The target is a metallo-beta-lactamase domain-containing protein from Cyanobacteriota.

Target sequence: MNDKIQDQSKDREGNPNHAKRLFSGTKTPGKGLTVSKEPRQVLESVYGFPPNRETLGGTAYLIVENDGNILVDCPPWTDHTKLFLKEQGGVDWFIFTHRQGISQQVRHIQEMFACQLVIQEQEAYLLPDLKVTTFREREEITPHCLLLWTPGFSPGSSCLHYQAWGGVLFTGRHILPNQHGQPLPLRTAKTFHWPRQITSVQSLLDQFTQDTLQFICPGANTGFLRGQGKIKEAYEALKKLDMDELRSVEPGL

Starting minibinder sequence: MEELEEELQEELEDLVSEFEGEGPEGIEVNFEFFLEGDPEQFEALVEYVAEELIEEAGGDRARIRRIRRLRRRVLRRFRRRRRRYRRRLR

This is the structural model for those sequences.
């Protein structure tokens, strides 16, 4: 509810390794863990951005395709990102998988590229004063890209299915890798409705097959993929989950 | 409390500075945010940074070993902080 705790720990100085501490931004509040590297190619038509401090370490993606480019969640809004997006031909659709994929940069991105914003209706209030297209359960972005409502992590948590490469699912925080890179729903203190999240995972298994869900591009925790950028054999990995065991999981504090 | 946050910050700075020297971007982490929200995100971010640094090391095995040692130290200290935080909630 209130975030007053964060203001006090940043006044400290006097670290013995003076040059490192001055460089580290201990005197520059608001900087977080950042990586200045450019986007990495995940698949021929898919790029993944470095973790974004403004989306709590989230990972955004760009799909480059003939019918138009689709930006999935907010990337770090750096000069590298701006140049990269322009070099790829801009952004035609800007879609959000969940509320934690939204940063304060959405307006700037929309202004630069005049992209169409698409978000599940229950998250739309987080984008005030912006023109957005909302959807309830499904929204076809292009003939090859379908937004699907998968509630649980948040009320409007959604996944994007990209029908290429045997099927690529962009899962936001609905499905994340564990420390071994295996995909599963992860229960946190911030999870809105854990039983619905599990039901949503089962619904994806019911809608897809091994031939239509080959990859997962998760919206966070991509460091557990150790440079792979994606989870392969995704349908088989999800099918191995024991949903009854998952239902009894306590929040991971 | 503040001593542990400074320790974690220093370990992260050591990890990053191994290859950046005095670059203009520091690493500053809000540890309470991660402890209250999703501590897996912090661990995943540490793994991401370590992988980037290992890649930049270009096969320099001594540098890679240092990065891995620093990564293990950061994760171990964060996990210790997390356990203390969880006990205070209970």
């Amino acid at each position: 509810m209130n975030d007053k705790i964060q203001d006090q720990s940043k006044d400290r100085e006097g670290n013995p390794n003076h040059a490192k501490r001055l460089f580290s931004g201990t005197k520059t509040p608001g900087k977080g863990l950042t990586v200045s590297k450019e986007p990495r190619q995940v698949l021929e038509s898919v790029y993944g951005f470095p973790p974004n401090r403004e989306t709590l370490g989230g990972t955004a993606y760009l799909i480059v395709e003939n019918d138009g480019n689709i930006l999935v969640d907010c990337p770090p809004w750096t000069d590298h990102t701006k140049l990269f997006l322009k070099e790829q031909g801009g952004v035609d659709w800007f879609i959000f998988t969940h509320r934690q994929g939204i940063s304060q940069q959405v307006r700037h991105i929309q202004e630069m590229f005049a992209c169409q914003l698409v978000i599940q209706e229950q998250e739309a209030y987080l984008l005030p004063d912006l023109k957005v297209t909302t959807f309830r359960e499904r929204e076809e972005i292009t003939p090859h890209c379908l937004l699907l409502w998968t509630p649980g992590f948040s009320p409007g948590s959604s996944c994007l299915h990209y029908q290429a490469w045997g099927g690529v699912l962009f899962t936001g925080r609905h499905i994340l890798p564990n420390q071994h890179g295996q995909p599963l729903p992860l229960r946190t203190a911030k999870t809105f409705h854990w039983p619905r999240q599990i039901t949503s995972v089962q619904s994806l298994l019911d809608q897809f097959t091994q031939d239509t869900l080959q990859f997962i591009c998760p919206g966070a925790n991509t460091g557990f993929l150790r440079g792979q950028g994606k989870i392969k054999e995704a349908y088989e990995a999800l099918k191995k989950l024991d949903m009854d065991e998952l239902r009894s999981v306590e929040p991971g504090l | 409390m503040e001593e542990l946050e400074e320790e974690l910050q220093e370990e992260l700075e050591d990890l990053v500075s191994e290859f950046e020297g005095e670059g203009p971007e520091g690493i500053e982490v809000n540890f309470e945010f991660f402890l209250e929200g999703d501590p897996e995100q912090f661990e995943a971010l540490v793994e991401y940074v370590a992988e980037e640094l290992i890649e930049e090391a270009g096969g320099d095995r001594a540098r890679i070993r240092r990065i891995r040692r620093l990564r293990r130290r950061v994760l171990r200290r964060f996990r210790r902080r997390r356990r203390r935080y969880r006990r205070r909630l209970r």

Every structure and effect described here comes from computational prediction of the interface, not from measurement.

The first candidate makes the binder replacements Glu47→Asn, Glu52→Pro and Arg79→Leu. In helix 3, Glu47 and Glu52 form salt bridges with target Arg226 and Arg40 respectively, while Arg79 in helix 4 grazes target Gln179. The combination is predicted to destabilize the complex severely, and no reliable pose emerges. Lost charge pairing and a proline disrupting the helix are both plausible causes.

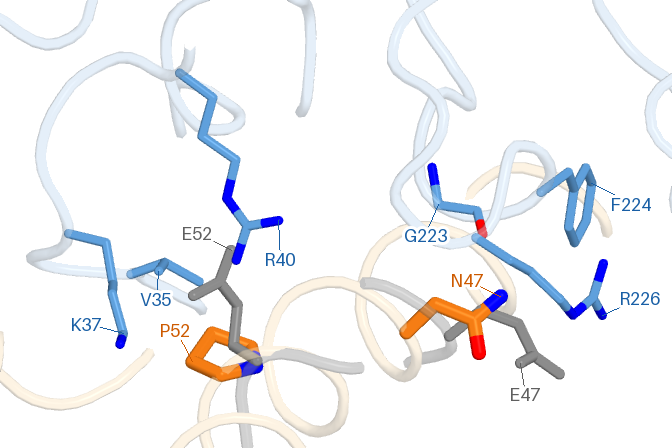
Glu52→Pro and Glu47→Asn on the earlier pose near target Arg40 and Arg226, with old side chains gray, new ones orange and target residues blue. These views use one predicted model apiece and draw its polar contacts as dashes; the description keeps to bonds found in a majority of the models.

The next candidate applies Glu2→Gln, Phe33→Leu, Glu40→Asp and Ala44→Leu to the starting design. Phe33 rests on target Leu56, and Ala44 on target Asn221 and Phe224, which Glu40 only brushes; Glu2 has no steady partner. A large destabilization is predicted, leaving the binder's placement uncertain. Leucine may be too bulky for the space alanine fills, though its effect is not isolated.

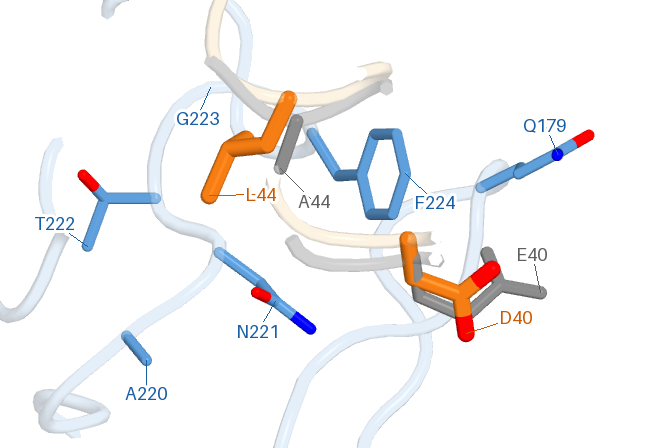
Ala44→Leu and Glu40→Asp on the earlier pose, near target Gln179, Asn221 and Phe224.

Glu40→Lys, Glu55→Asp and Arg82→Met alter the binder's marginal contact at position 40, its salt bridge to target Arg40 and a hydrogen bond to the backbone of target Leu253. Together they are predicted to destabilize the complex greatly. Without a dependable pose, the contacts cannot show which change matters.

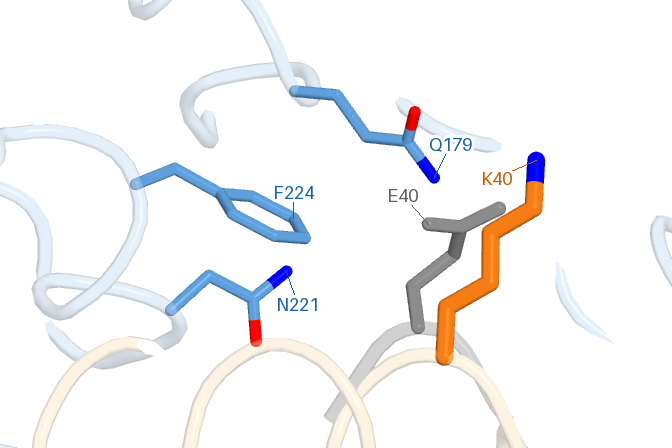
Glu40→Lys on the earlier pose, beside target Gln179, Asn221 and Phe224.

Glu32→Val, Gln41→Phe and Tyr48→Ala come next. Tyr48 lies against target Val35, Pro50, Pro51 and Gly223, Gln41 hydrogen-bonds to the backbone of target Leu56, and Glu32 makes no lasting contact. The predicted complex is far less stable and has no settled arrangement. Removing the aromatic ring probably uncovers a nonpolar patch, and phenylalanine may crowd position 41.

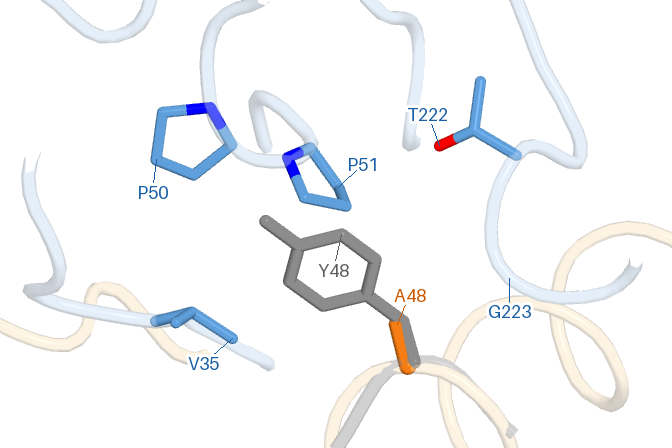
Tyr48→Ala on the earlier pose, facing target Val35, Pro50, Pro51 and Gly223.

Another candidate combines Pro24→Val, Asp38→Gln, Glu40→Ala and Glu51→Tyr. Glu51 leans on target Arg226, while the others only skim the surface. This set is predicted to stabilize the complex and becomes the best design so far. In a shifted pose, binder Tyr51 covers target Arg226 and Gly227, binder Gln38 meets target Thr188 and hydrogen-bonds to the target's Gly252 backbone, and binder Glu28 pairs with target Arg53. Tyrosine's broad face and glutamine's longer reach may both contribute.

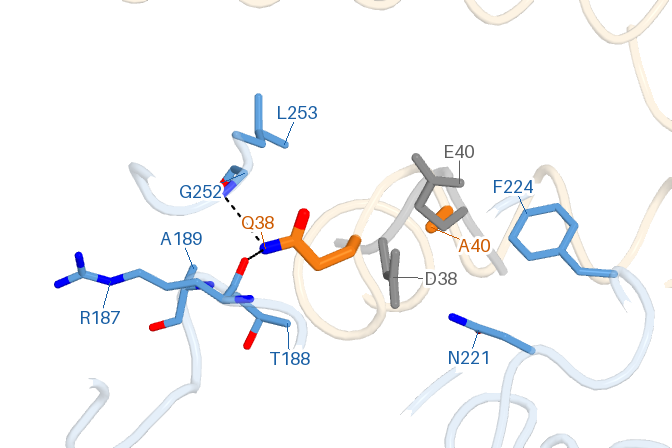
Asp38→Gln and Glu40→Ala near target Thr188, Asn221, Phe224 and Gly252.

On that background come Glu20→Gln, Phe34→Tyr, Ala40→Gln and Glu52→Asp. Glu20 touches target Pro29, Phe34 touches target Leu253, Ala40 grazes target Asn221 and Phe224, and Glu52 pairs with target Arg40. Predicted stability is essentially unchanged, so none is kept. Binder Gln20 moves to target Leu22 and binder Tyr34 disengages, but Asp52 retains the salt bridge, suggesting that charge matters more than length there.

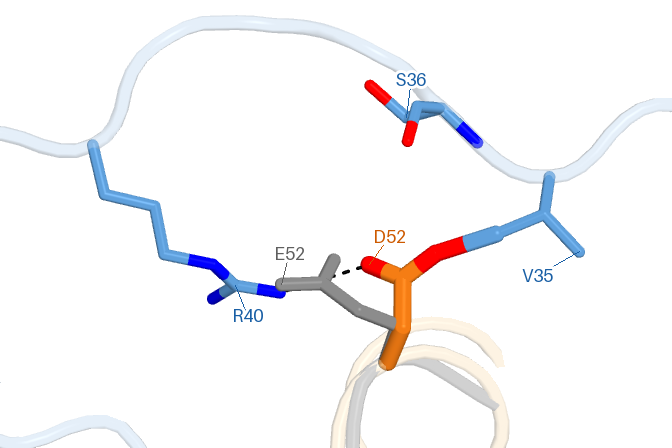
Glu52→Asp near target Val35, Ser36 and Arg40, with the old binder overlaid on the new pose.

Val29→Asn, Gln41→Leu, Tyr48→Glu and Tyr51→Glu are tried together. Val29 and Gln41 make little or no contact, whereas Tyr48 sits on target Pro50, Pro51 and Gly223, and Tyr51 on target Arg226 and Gly227. The prediction is a sharp destabilization with no trustworthy pose. Carboxylates are probably poor substitutes for the rings' packing surfaces, even near arginine.

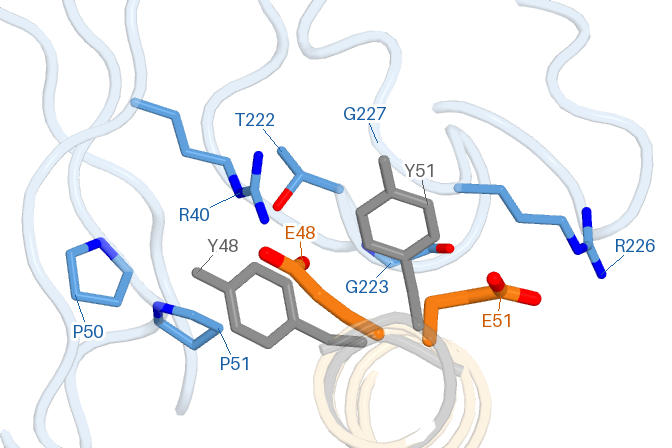
Tyr48→Glu and Tyr51→Glu on the earlier pose, by target Pro50, Pro51, Arg226 and Gly227.

In Gly26→Ala, Asn30→Asp and Gln41→Ala, only Gln41 starts with any contact, lightly touching target Leu56, Arg173, Ala220 and Asn221. The replacements are predicted to stabilize the complex, and all carry forward. The pose adjusts: binder Asp30 forms a salt bridge with target Arg53, binder Ala41 just reaches target Asn221, and the binder gains packing on target Thr34, Val35 and Gly57. The new charge pair may help, as may a closer fit around alanine.

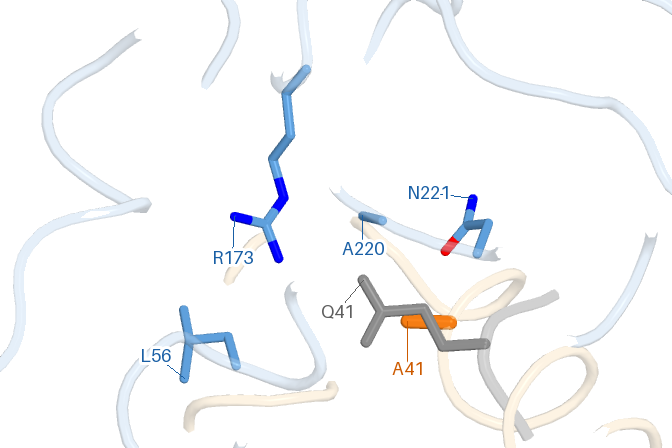
Gln41→Ala among target Leu56, Arg173, Ala220 and Asn221.

The following candidate carries Phe33→Val, Gly37→Val and Ala41→Lys. Phe33 lies on target Leu56 and Gly57, Gly37 skims target Thr188, Ala189 and Gly252, and Ala41 skims target Asn221. A major loss of stability is predicted, and the binder cannot be placed with confidence. Valine may fall short of phenylalanine's reach, while lysine may bring unwelcome bulk and charge near target Arg173.

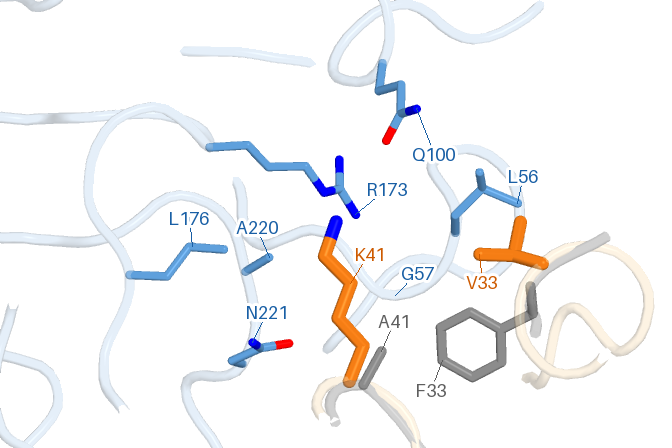
Phe33→Val and Ala41→Lys on the earlier pose, near target Leu56, Gly57, Arg173 and Asn221.

Ala26→Ser, Glu28→Thr and Ala44→Leu change, respectively, a binder residue without steady contact, a salt bridge to target Arg53 and the packing against target Asn221 and Phe224. They are predicted to destabilize the complex heavily, with no clear pose. Leucine at 44 again accompanies a large loss, which supports the crowding explanation without proving it.

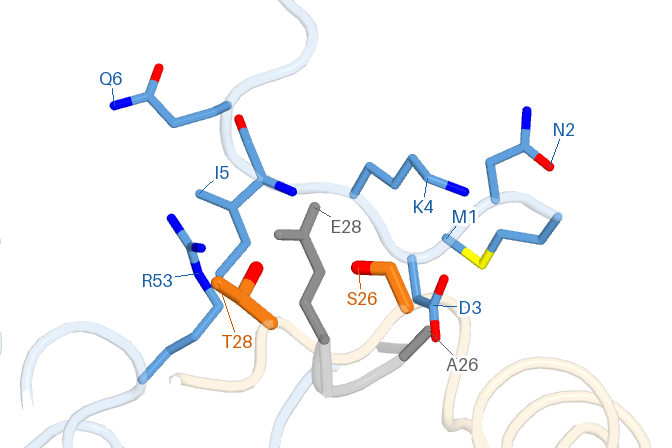
Glu28→Thr and Ala26→Ser on the earlier pose, with target Arg53 and Met1 through Gln6.

Gly23→Leu and Ile27→Phe enlarge binder loop residues that lack steady contacts, while Tyr51→Gln removes the ring lying on target Arg226 and Gly227. Predicted stability falls. Binder Leu23 finds target Leu33 and binder Phe27 grazes target Arg53, but Gln51 keeps only target Arg226, and the shifted binder gives up packing on target Thr34, Gly57 and Leu253. The added contacts apparently do not repay those losses.

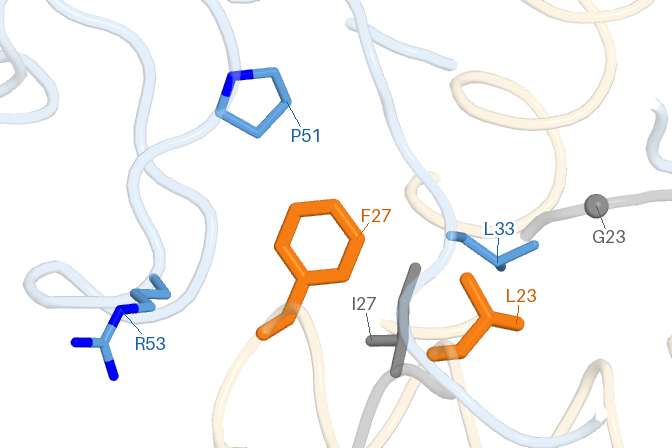
Ile27→Phe and Gly23→Leu near target Leu33, Pro51 and Arg53, with the old binder overlaid.

Next are Glu55→Leu, Val74→Ile and Arg81→Tyr. Glu55 pairs with target Arg40, and the two helix 4 residues have no steady target partner. This candidate is predicted to stabilize the complex and becomes the best design so far. Binder Leu55 hardly reaches target Arg40 and the other two remain unengaged, so local contacts do not explain the gain. It may come from the shifted pose, in which binder Gly23 makes a backbone hydrogen bond with target Ser36 and binder Glu28 trades target Arg53 for Lys31.

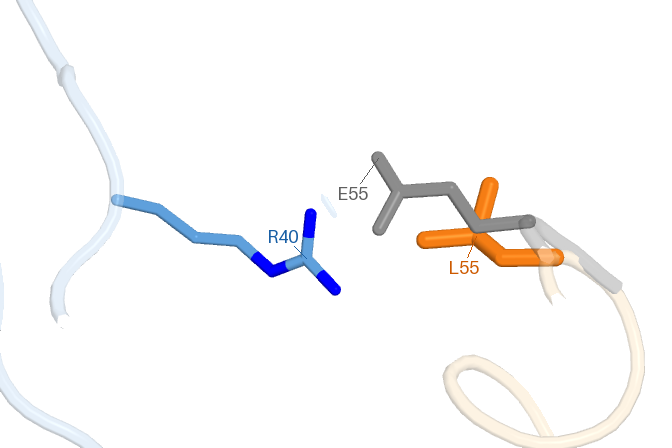
Glu55→Leu beside target Arg40, with the old binder overlaid.

Glu25→Val, Ile27→Glu and Tyr51→Asn are made on this design. Glu25 and Ile27 bond backbone to backbone with target Thr34 and Gly32, Ile27 also rests on target Lys31, and Tyr51 covers target Arg226 and Gly227. The complex is predicted to be strongly destabilized. Binder Val25 and Glu27 disengage, neighboring links to target Ser36 and Lys31 vanish, and binder Asn51 loses target Gly227. The original side chains may help hold the backbone in position for pairing.

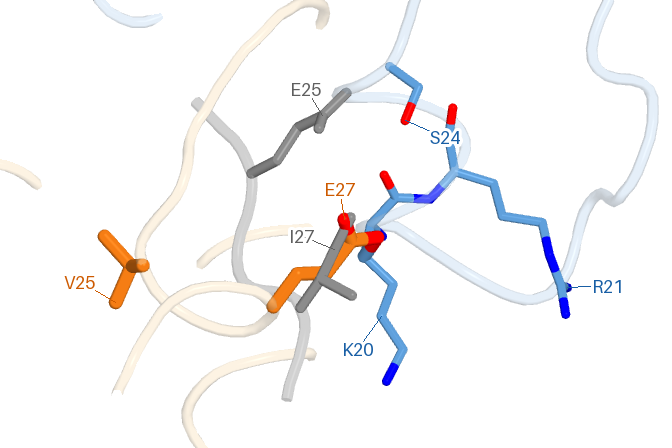
Ile27→Glu and Glu25→Val with target Lys20, Arg21 and Ser24, the old binder overlaid.

A further candidate has Gly23→Pro, Asp30→Ser, Tyr48→Glu and Tyr51→Glu. Gly23 bonds to target Ser36, Asp30 now lacks a partner, and the tyrosines cover target Val35, Pro51, Arg226 and Gly227. Predicted stability drops steeply, and the pose is unresolved. Losing both rings is again a likely cause, and proline may also distort the loop.

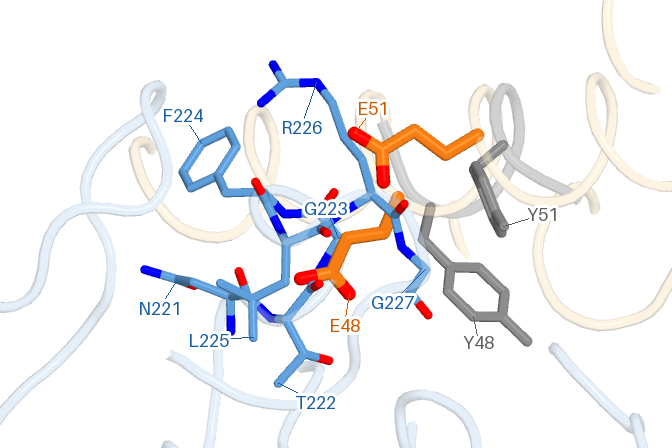
Tyr48→Glu and Tyr51→Glu on the earlier pose, along target Asn221 through Gly227.

Glu28→Leu, Asp30→Gln and Tyr48→Glu replace the binder's salt bridge to target Lys31, an unengaged loop residue and the ring over target Val35 and Pro51. The set is predicted to destabilize the complex greatly. Binder Glu48 pairs with target Arg40 and still touches target Pro51, while binder Leu28 and Gln30 meet target Phe23 and Arg53. However, the backbone bonds to target Gly32, Thr34 and Ser36 disappear, and the new contacts seem unable to compensate.

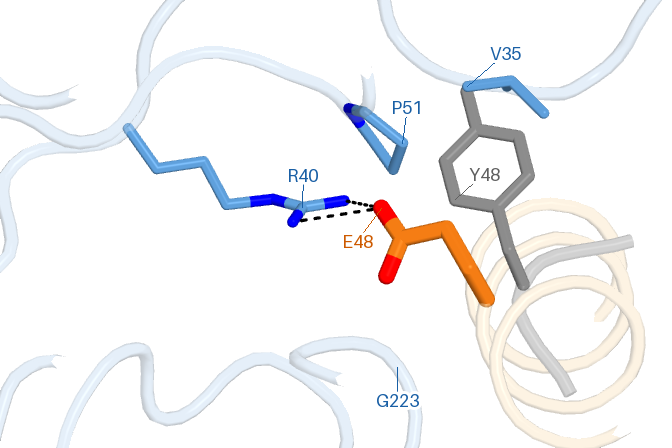
Tyr48→Glu near target Val35, Arg40 and Pro51, with the old binder overlaid.

Ile27→Gln, Phe33→Ala and Arg86→Ile address separate patches. Ile27 engages target Lys31 and Gly32, Phe33 nestles among target Leu22, Phe23 and Leu56, and Arg86 touches target Leu253. Here the prediction is a much less stable complex. Binder Ile86 keeps its contact, but Ala33 retains only target Leu56, Gln27 merely grazes target Arg53, and links to target Lys31 and Ser36 are lost. Reduced hydrophobic packing at 27 and 33 is the likelier cause.

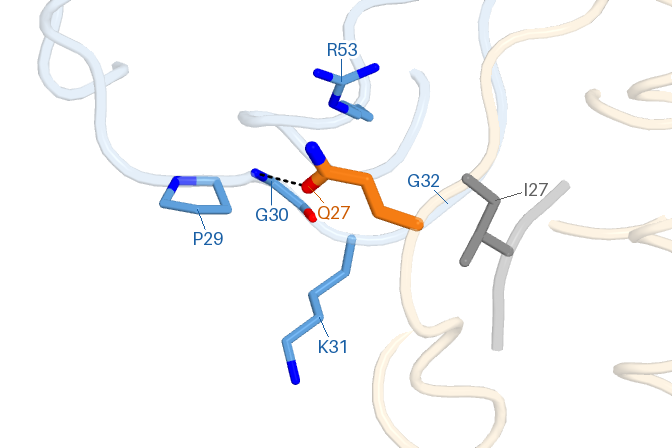
Ile27→Gln near target Lys31, Gly32 and Arg53.

The best design overall is the candidate that adds Glu55→Leu, Val74→Ile and Arg81→Tyr, retaining Pro24→Val, Gly26→Ala, Asn30→Asp, Asp38→Gln, Glu40→Ala, Gln41→Ala and Glu51→Tyr. Its complex is predicted to be far more stable than the starting one, with a confidently modelled interface.

Final sequence: MEELEEELQEELEDLVSEFEGEGVEAIEVDFEFFLEGQPAAFEALVEYVAYELILEAGGDRARIRRIRRLRRRILRRFRRYRRRYRRRLR

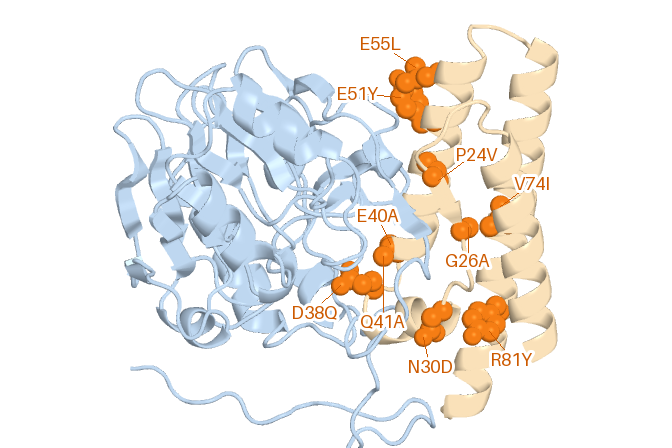
The whole final complex, with the target pale blue, the binder pale orange and side chains that differ from the start as orange spheres.

The predictions favor a binder whose helix 3 presents a small Ala44 to target Asn221 and Phe224, an aromatic Tyr48 to target Val35 and Pro51, and Tyr51 to target Arg226 and Gly227. Acidic residues at binder positions 47 and 52 pair with target Arg226 and Arg40, with aspartate apparently tolerated at 52; the acid at 55 is dispensable. Alanine suits binder positions 40 and 41.

Outside that helix, they favor backbone pairing of binder Gly23, Glu25 and Ile27 with target Ser36, Thr34 and Gly32. Hydrophobic Ile27 and acidic Glu28 of the binder flank target Lys31, binder Phe33 covers target Leu22, Phe23 and Leu56, and binder Gln38 hydrogen-bonds to target Gln100 and Arg173.

Because the replacements come in groups, each preference remains an inference. With that caution, the predictions argue against proline within helix 3, bulk at 41 or 44, polar residues at 27, removal of the rings at 33, 48 or 51, and any new salt bridge that comes at the cost of backbone pairing.